The binder in this study covers a patch of bacterial dodecin made up of a helix, a neighbouring strand and the loop that joins them. The patch mixes hydrophobic and aromatic side chains with polar and charged ones.

The target sequence is: MHGVPAAALGLSAAGAYDGGNPCGGGRQGEAMTNHTYKLVEIVGSSPDGCDQAIQSAIAKAGETIKNIDWFEVVETRGHIQNGKIAHYQVTLKVGFRVT

The starting design is an 80-residue minibinder: EDFLKALRGYRVKVERDKNGRIIRITAERDAKNRKEAFKLFLEGLSEVVKRLSKRGFQITEGGIDPDNKITIFIFRRENQ

All structures and all shifts in binding described here come from computation, and none has been checked by experiment. Each variant is made from the best design so far, called the reference, and compared with it. The first reference is the starting design, which has no reliably modelled position on the target.

## Variant 1: Q58→L and I59→K

Put simply, Q58→L and I59→K are predicted to make this binder stick less tightly. The swaps exchange the polar and hydrophobic character of adjacent positions in its third strand. Neither design settles into a trustworthy pose, so contacts cannot explain the decline. The reference stays.

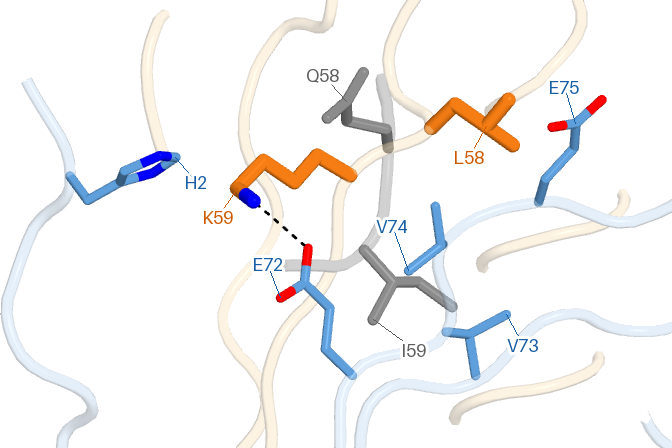
I59→K and Q58→L near target E72, V73 and V74, with the old binder laid onto the new pose; old side chains are gray, new ones orange and target residues blue. These views use one predicted model apiece and draw its polar contacts as dashes; the text goes by what most predictions agree on, which may be fewer bonds.

## Variant 2: E61→R and G63→E

The variant with E61→R and G63→E is expected to gain a great deal of affinity, and becomes the reference. A credible pose now appears. In the binder's third strand, R61 forms a salt bridge with target E72, while E63 rests against target W70.

Arginine plausibly suits an acidic neighbour that glutamate would repel, and a side chain at 63 offers the tryptophan a surface that glycine lacks. Since the swaps arrive together, neither can take sole credit.

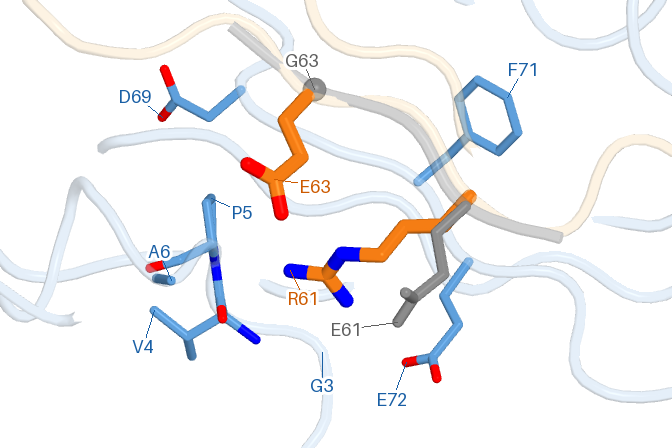
E61→R and G63→E with target D69, F71 and E72.

## Variant 3: K13→R, S53→R and I70→T

Checked in silico, K13→R, S53→R and I70→T look like an upgrade, and all are carried forward. On the binder's second helix, S53 hydrogen-bonds to and lies against target D51; R53 makes a salt bridge with it instead. Binder positions 13 and 70 have no lasting target contact before or after.

Elsewhere, binder R34 engages target N67 and R61 leans on target W70. Binder F38 and V49 leave target I58 and Q52, respectively, and the backbone of binder I59 loses its hydrogen bond to D51. The new charge pair is a plausible, though not isolated, source of the gain.

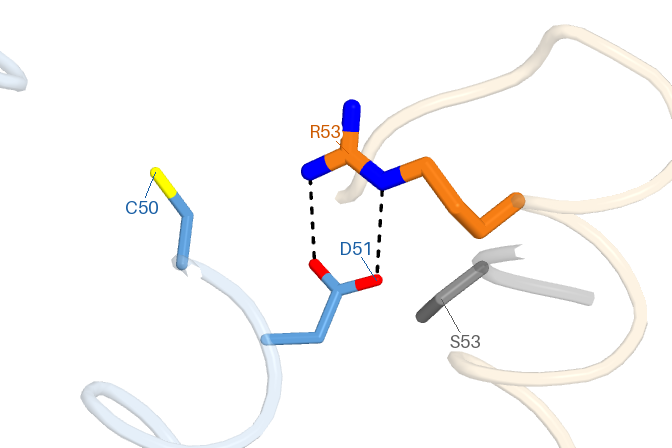
S53→R beside target C50 and D51.

## Variant 4: R61→V and E63→Y

With R61→V and E63→Y, the modelled grip on the target loosens sharply. Valine touches target L9 and E72, but gives up arginine's salt bridge and its contact with W70. Tyrosine keeps position 63 against W70 and also reaches target V4 and L9. These added hydrophobic contacts apparently cannot replace what the long, charged side chains supply. The reference stands.

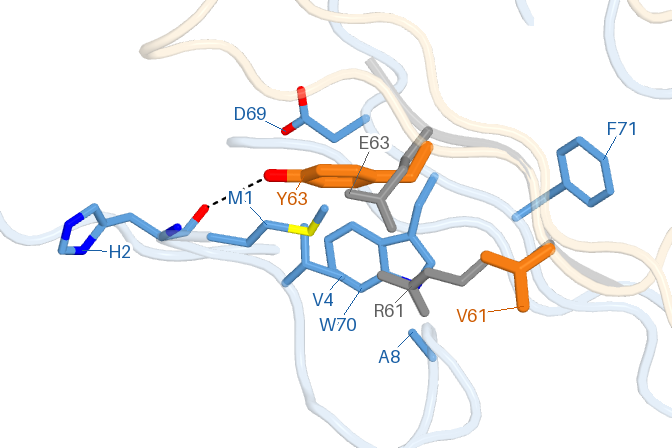
R61→V and E63→Y with target V4, D69, W70 and F71.

## Variant 5: V49→F and F73→H

In short, V49→F and F73→H make the binder stick far less tightly in the prediction, and are dropped. In the second helix, V49 lies against target D51, and phenylalanine extends that contact to Q52. Binder position 73, in the fourth strand, stays clear of the target.

Although binder F38 regains target I58, R53 loses its salt bridge, R61 leaves W70 and R34 no longer rests on N67. A bulky ring may sit poorly on this polar end of the target helix.

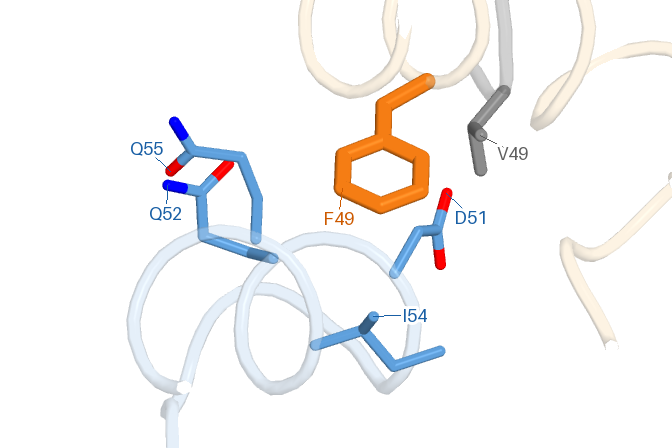
V49→F with target D51, Q52, I54 and Q55.

## Variant 6: F73→H and I74→Y

The variant with F73→H and I74→Y is predicted to keep about the affinity of the reference, which remains in place. Neither fourth-strand position holds a contact with the target, before or after. The tolerance of H73 here points toward F49 as the trouble in variant 5. Binder R61 also loses its salt bridge to target E72 without evident cost, so that bridge alone may not account for the arginine's value.

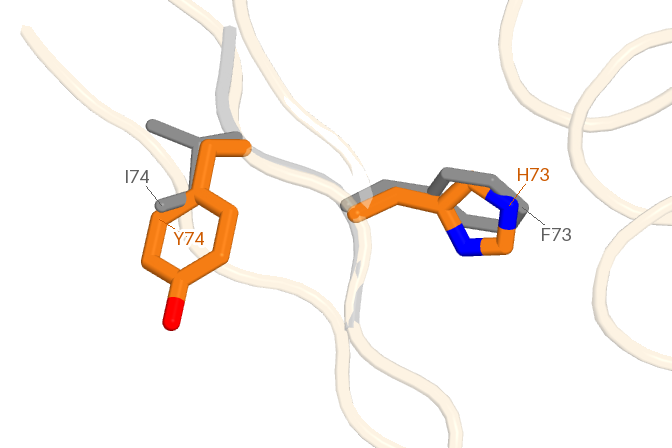
F73→H and I74→Y, with no target residue close enough to be drawn.

## Variant 7: L45→F, R53→E and E63→L

Evaluated computationally, L45→F, R53→E and E63→L look like a major downgrade, and none is kept. Binder L45, in the second helix, sits against target Q55, I58 and F71. Phenylalanine trades I58 for D51 and I54 as the pose shifts. E53 loses the salt bridge to target D51, while L63 still touches W70.

Binder S46 and L42 gain hydrogen bonds and F38 reaches target I58, but R61 leaves W70. Putting a negative charge near D51 is a likely liability, though the other swaps may contribute.

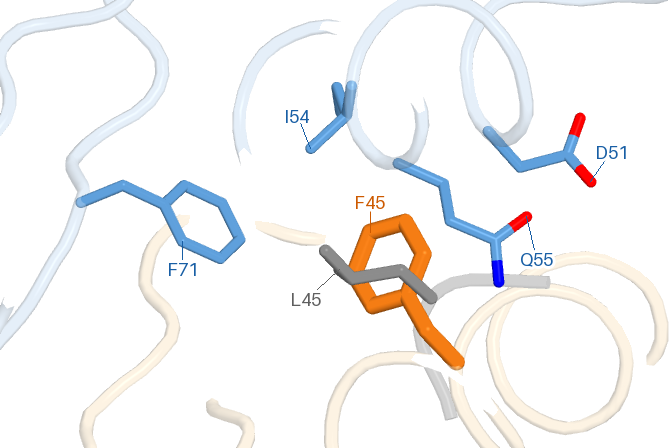
L45→F with target D51, I54, Q55 and F71, the old binder laid onto the new pose.

## Variant 8: V49→F and K50→R

The predicted grip of the variant with V49→F and K50→R loosens, so the reference holds. F49 rests on target D51 as valine does. Its helix neighbour R50 just grazes D51, where lysine has no stable contact, and binder F38 meets target I58. These contacts do not explain the loss, but phenylalanine at 49 again accompanies one.

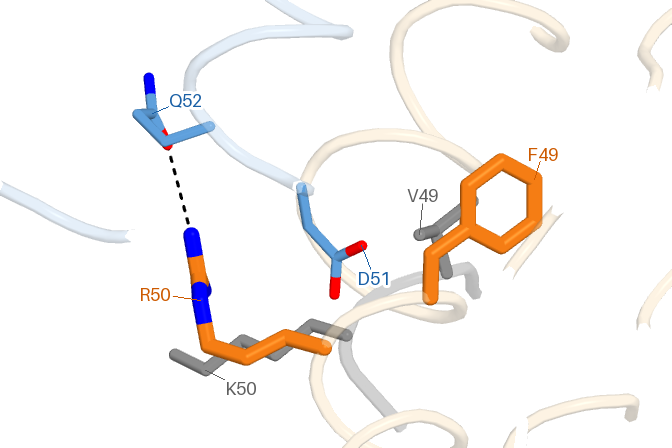
V49→F and K50→R beside target D51 and Q52.

## Variant 9: I59→F and E63→L

Put simply, I59→F and E63→L should make the binder stick much less tightly, according to the model. In the reference, these third-strand residues lie against target F71 and W70, respectively. The variant has no dependable pose and is set aside. Hydrophobic replacements might seem natural beside aromatic rings, but shape or polarity may matter more here.

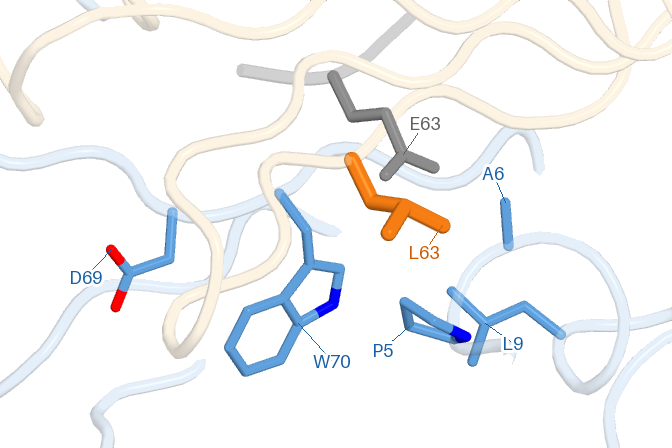
E63→L with target L9, D69 and W70.

## Variant 10: F41→W and V49→K

The variant with F41→W and V49→K is predicted to lose much of its affinity, and is discarded. Binder F41, in the second helix, contacts target I58 and F71; tryptophan keeps both and adds I68. K49 stays against target D51 and hydrogen-bonds to its backbone, without forming a salt bridge. The richer contacts leave the loss unexplained, although either larger side chain could crowd the interface.

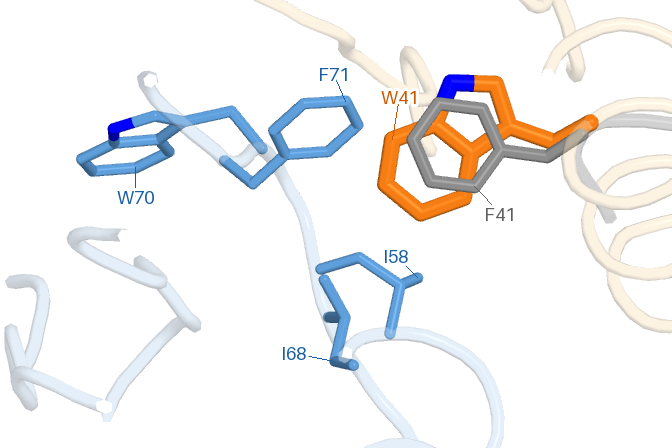
F41→W among target I58, I68, W70 and F71.

## Variant 11: R53→Q, I64→G and D67→S

In silico, R53→Q, I64→G and D67→S look like a severe downgrade, leaving the reference unchanged. No convincing pose remains. Glutamine lacks the charge with which R53 pairs with target D51. The backbone of binder I64 hydrogen-bonds to that of target D69, and flexible glycine may weaken this strand pairing. Binder D67 sits in a loop without a regular target contact. The blame cannot be apportioned.

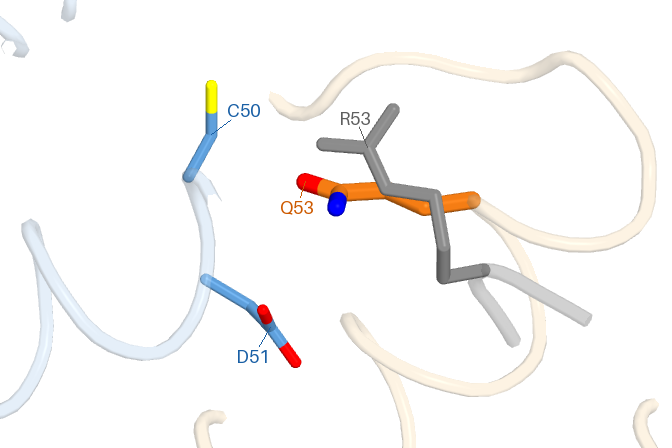
R53→Q beside target C50 and D51.

## Variant 12: R61→V and I64→H

The computed grip loosens greatly with R61→V and I64→H, and neither is retained. The pose becomes too uncertain to assign new contacts. Valine lacks the reach and charge that R61 brings to target W70 and E72. Histidine could still make the backbone bond to target D69, but favors a strand less than isoleucine, which may add to the damage.

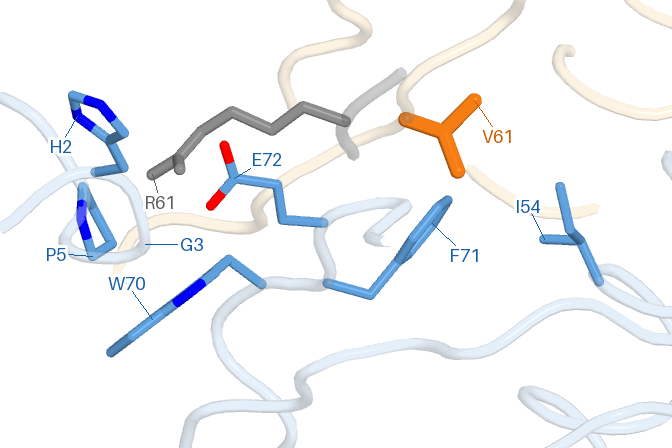
R61→V with target W70, F71 and E72, the variant laid onto the earlier design's pose.

## Variant 13: V49→F and R61→M

Simply stated, V49→F and R61→M are expected to make the binder stick far less tightly. F49 remains against target D51. Methionine only brushes target F71 and E72, losing both the salt bridge and the W70 contact. The pose shifts, with binder L45 moving from target I58 to I54 and F38 reaching I58. Length without charge seems insufficient at 61, though F49 clouds the comparison. The reference stays.

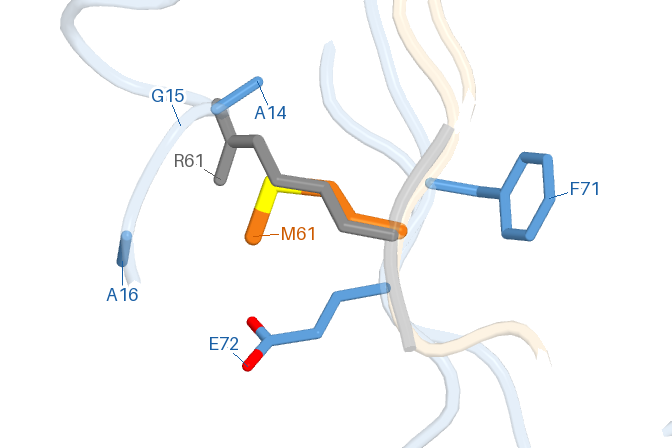
R61→M near target F71 and E72, the old binder laid onto the new pose.

## Variant 14: I59→L, R61→H and D67→A

The variant with I59→L, R61→H and D67→A is predicted to lose affinity heavily, and is not adopted. It lacks a reliable pose. Leucine reshapes the side chain that meets target F71, and histidine, shorter than arginine and mostly neutral, probably suits target W70 and E72 less well. The loop swap at 67 removes no established target contact.

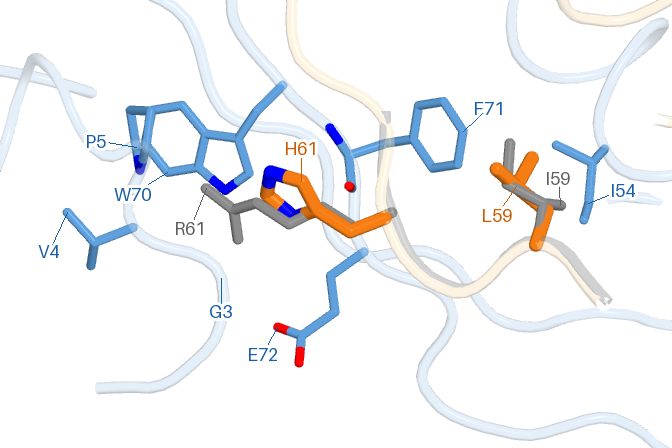
R61→H and I59→L with target W70, F71 and E72.

## Variant 15: S46→A and R53→Y

Checked computationally, S46→A and R53→Y look like a large step down, so both are dropped. Binder position 46 merely skims target Q55 with either side chain. Y53 lies against target C50 and D51 but cannot form a salt bridge, and binder K50 comes to rest on D51. This suggests that position 53 needs positive charge more than contact area.

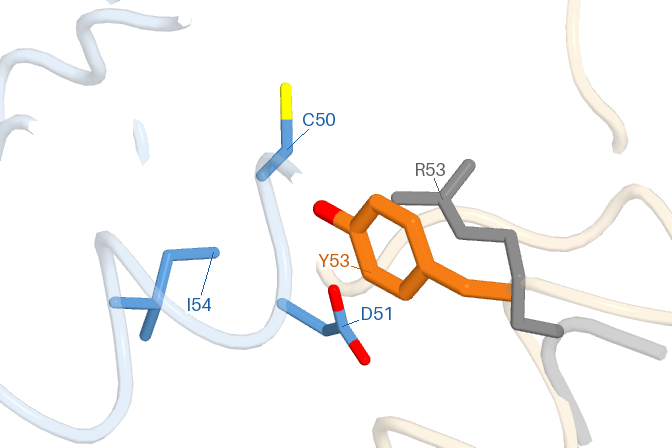
R53→Y with target C50, D51 and I54.

## Variant 16: F41→M and K50→R

The modelled grip tightens with F41→M and K50→R, and this variant becomes the reference. M41 keeps phenylalanine's contact with target F71 but releases I58, which binder F38 now touches. Position 50 has no persistent target contact with either residue.

Slim, flexible methionine may let the helix seat more comfortably, consistent with the decline seen with W41. The swaps are not separated, however, and the F38 contact also appears in variants predicted to be weaker.

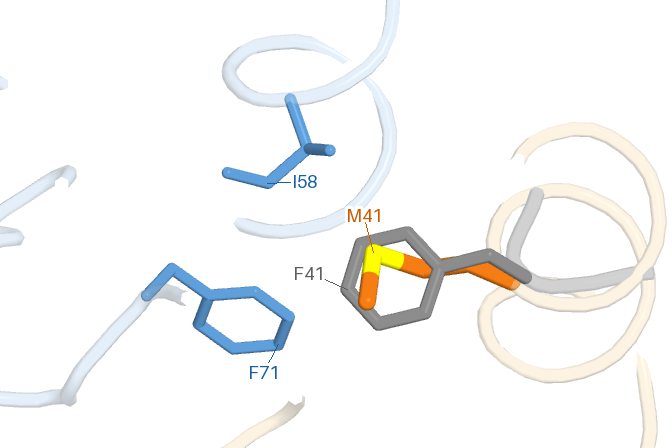
F41→M beside target I58 and F71.

## Variant 17: F38→Y and V49→L

Put simply, F38→Y and V49→L are predicted to make the binder stick less tightly, and are not kept. Binder F38, in the second helix, nestles against target I58, G62 and I68. Tyrosine keeps I68, but leaves the target helix to touch N67 and hydrogen-bond to the backbone of I65. L49 stays on target D51.

As the pose shifts, binder M41 gains target I68, while L42 loses I58 and A59, and L45 loses Q55. The new hydrogen bond may come at the expense of packing between the helices.

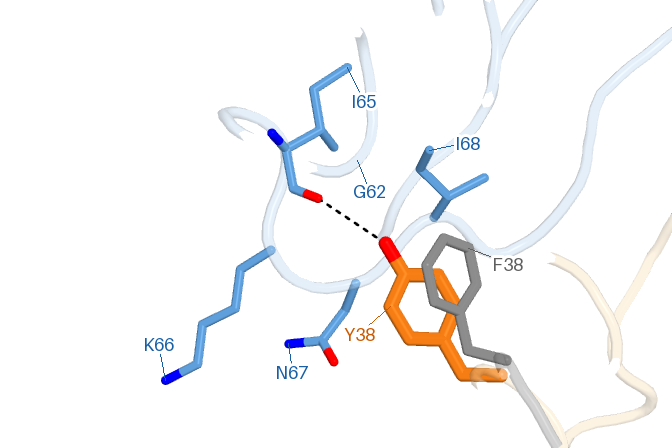
F38→Y with target G62, I65, N67 and I68, the old binder laid onto the new pose.

## What this target wants

The best design overall is variant 16, which carries K13→R, F41→M, K50→R, S53→R, E61→R, G63→E and I70→T. It is predicted to bind far better than the start, with a confidently modelled interface.

Its sequence is: EDFLKALRGYRVRVERDKNGRIIRITAERDAKNRKEAFKLMLEGLSEVVRRLRKRGFQITRGEIDPDNKTTIFIFRRENQ

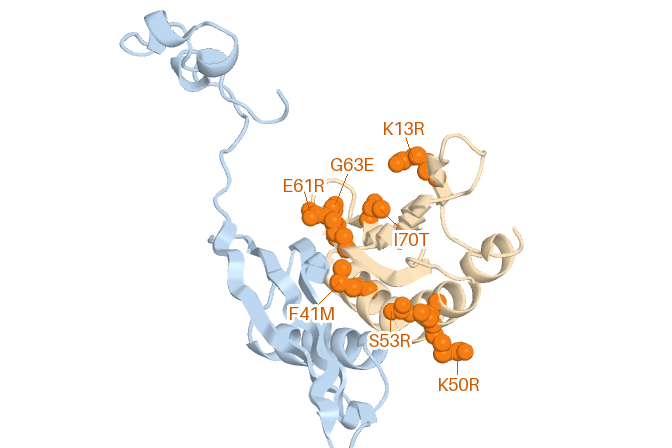
The final complex, with the target pale blue, the binder pale orange and side chains that differ from the start as orange spheres.

The predictions favor a binder that lays a strand along the target's strand and a helix across the adjoining hydrophobic surface. The backbones of binder T60, G62 and I64 pair with target V73, F71 and D69, respectively. Beside them, the preferred side chains are isoleucine at 59 against F71, arginine at 61 spanning W70 and E72, and glutamate at 63 against W70.

On the binder helix, the predictions favor hydrophobic F38, M41, L42 and L45, which together cover target I58, A59, I68 and F71, with small valine at 49. Positive charges flank this core: R53 pairs with target D51, and R34, never varied, pairs with D69 and hydrogen-bonds to the loop at N67 and I68.

The predictions disfavor replacing R53 or R61, enlarging the side chains at 38, 41, 45 or 49, and substituting I59, E63 or I64, although each such swap is tested only alongside others. Extra contacts alone are a poor guide: what this surface appears to reward is an intact strand pairing, snug hydrophobic packing and positive charge beside its acidic residues.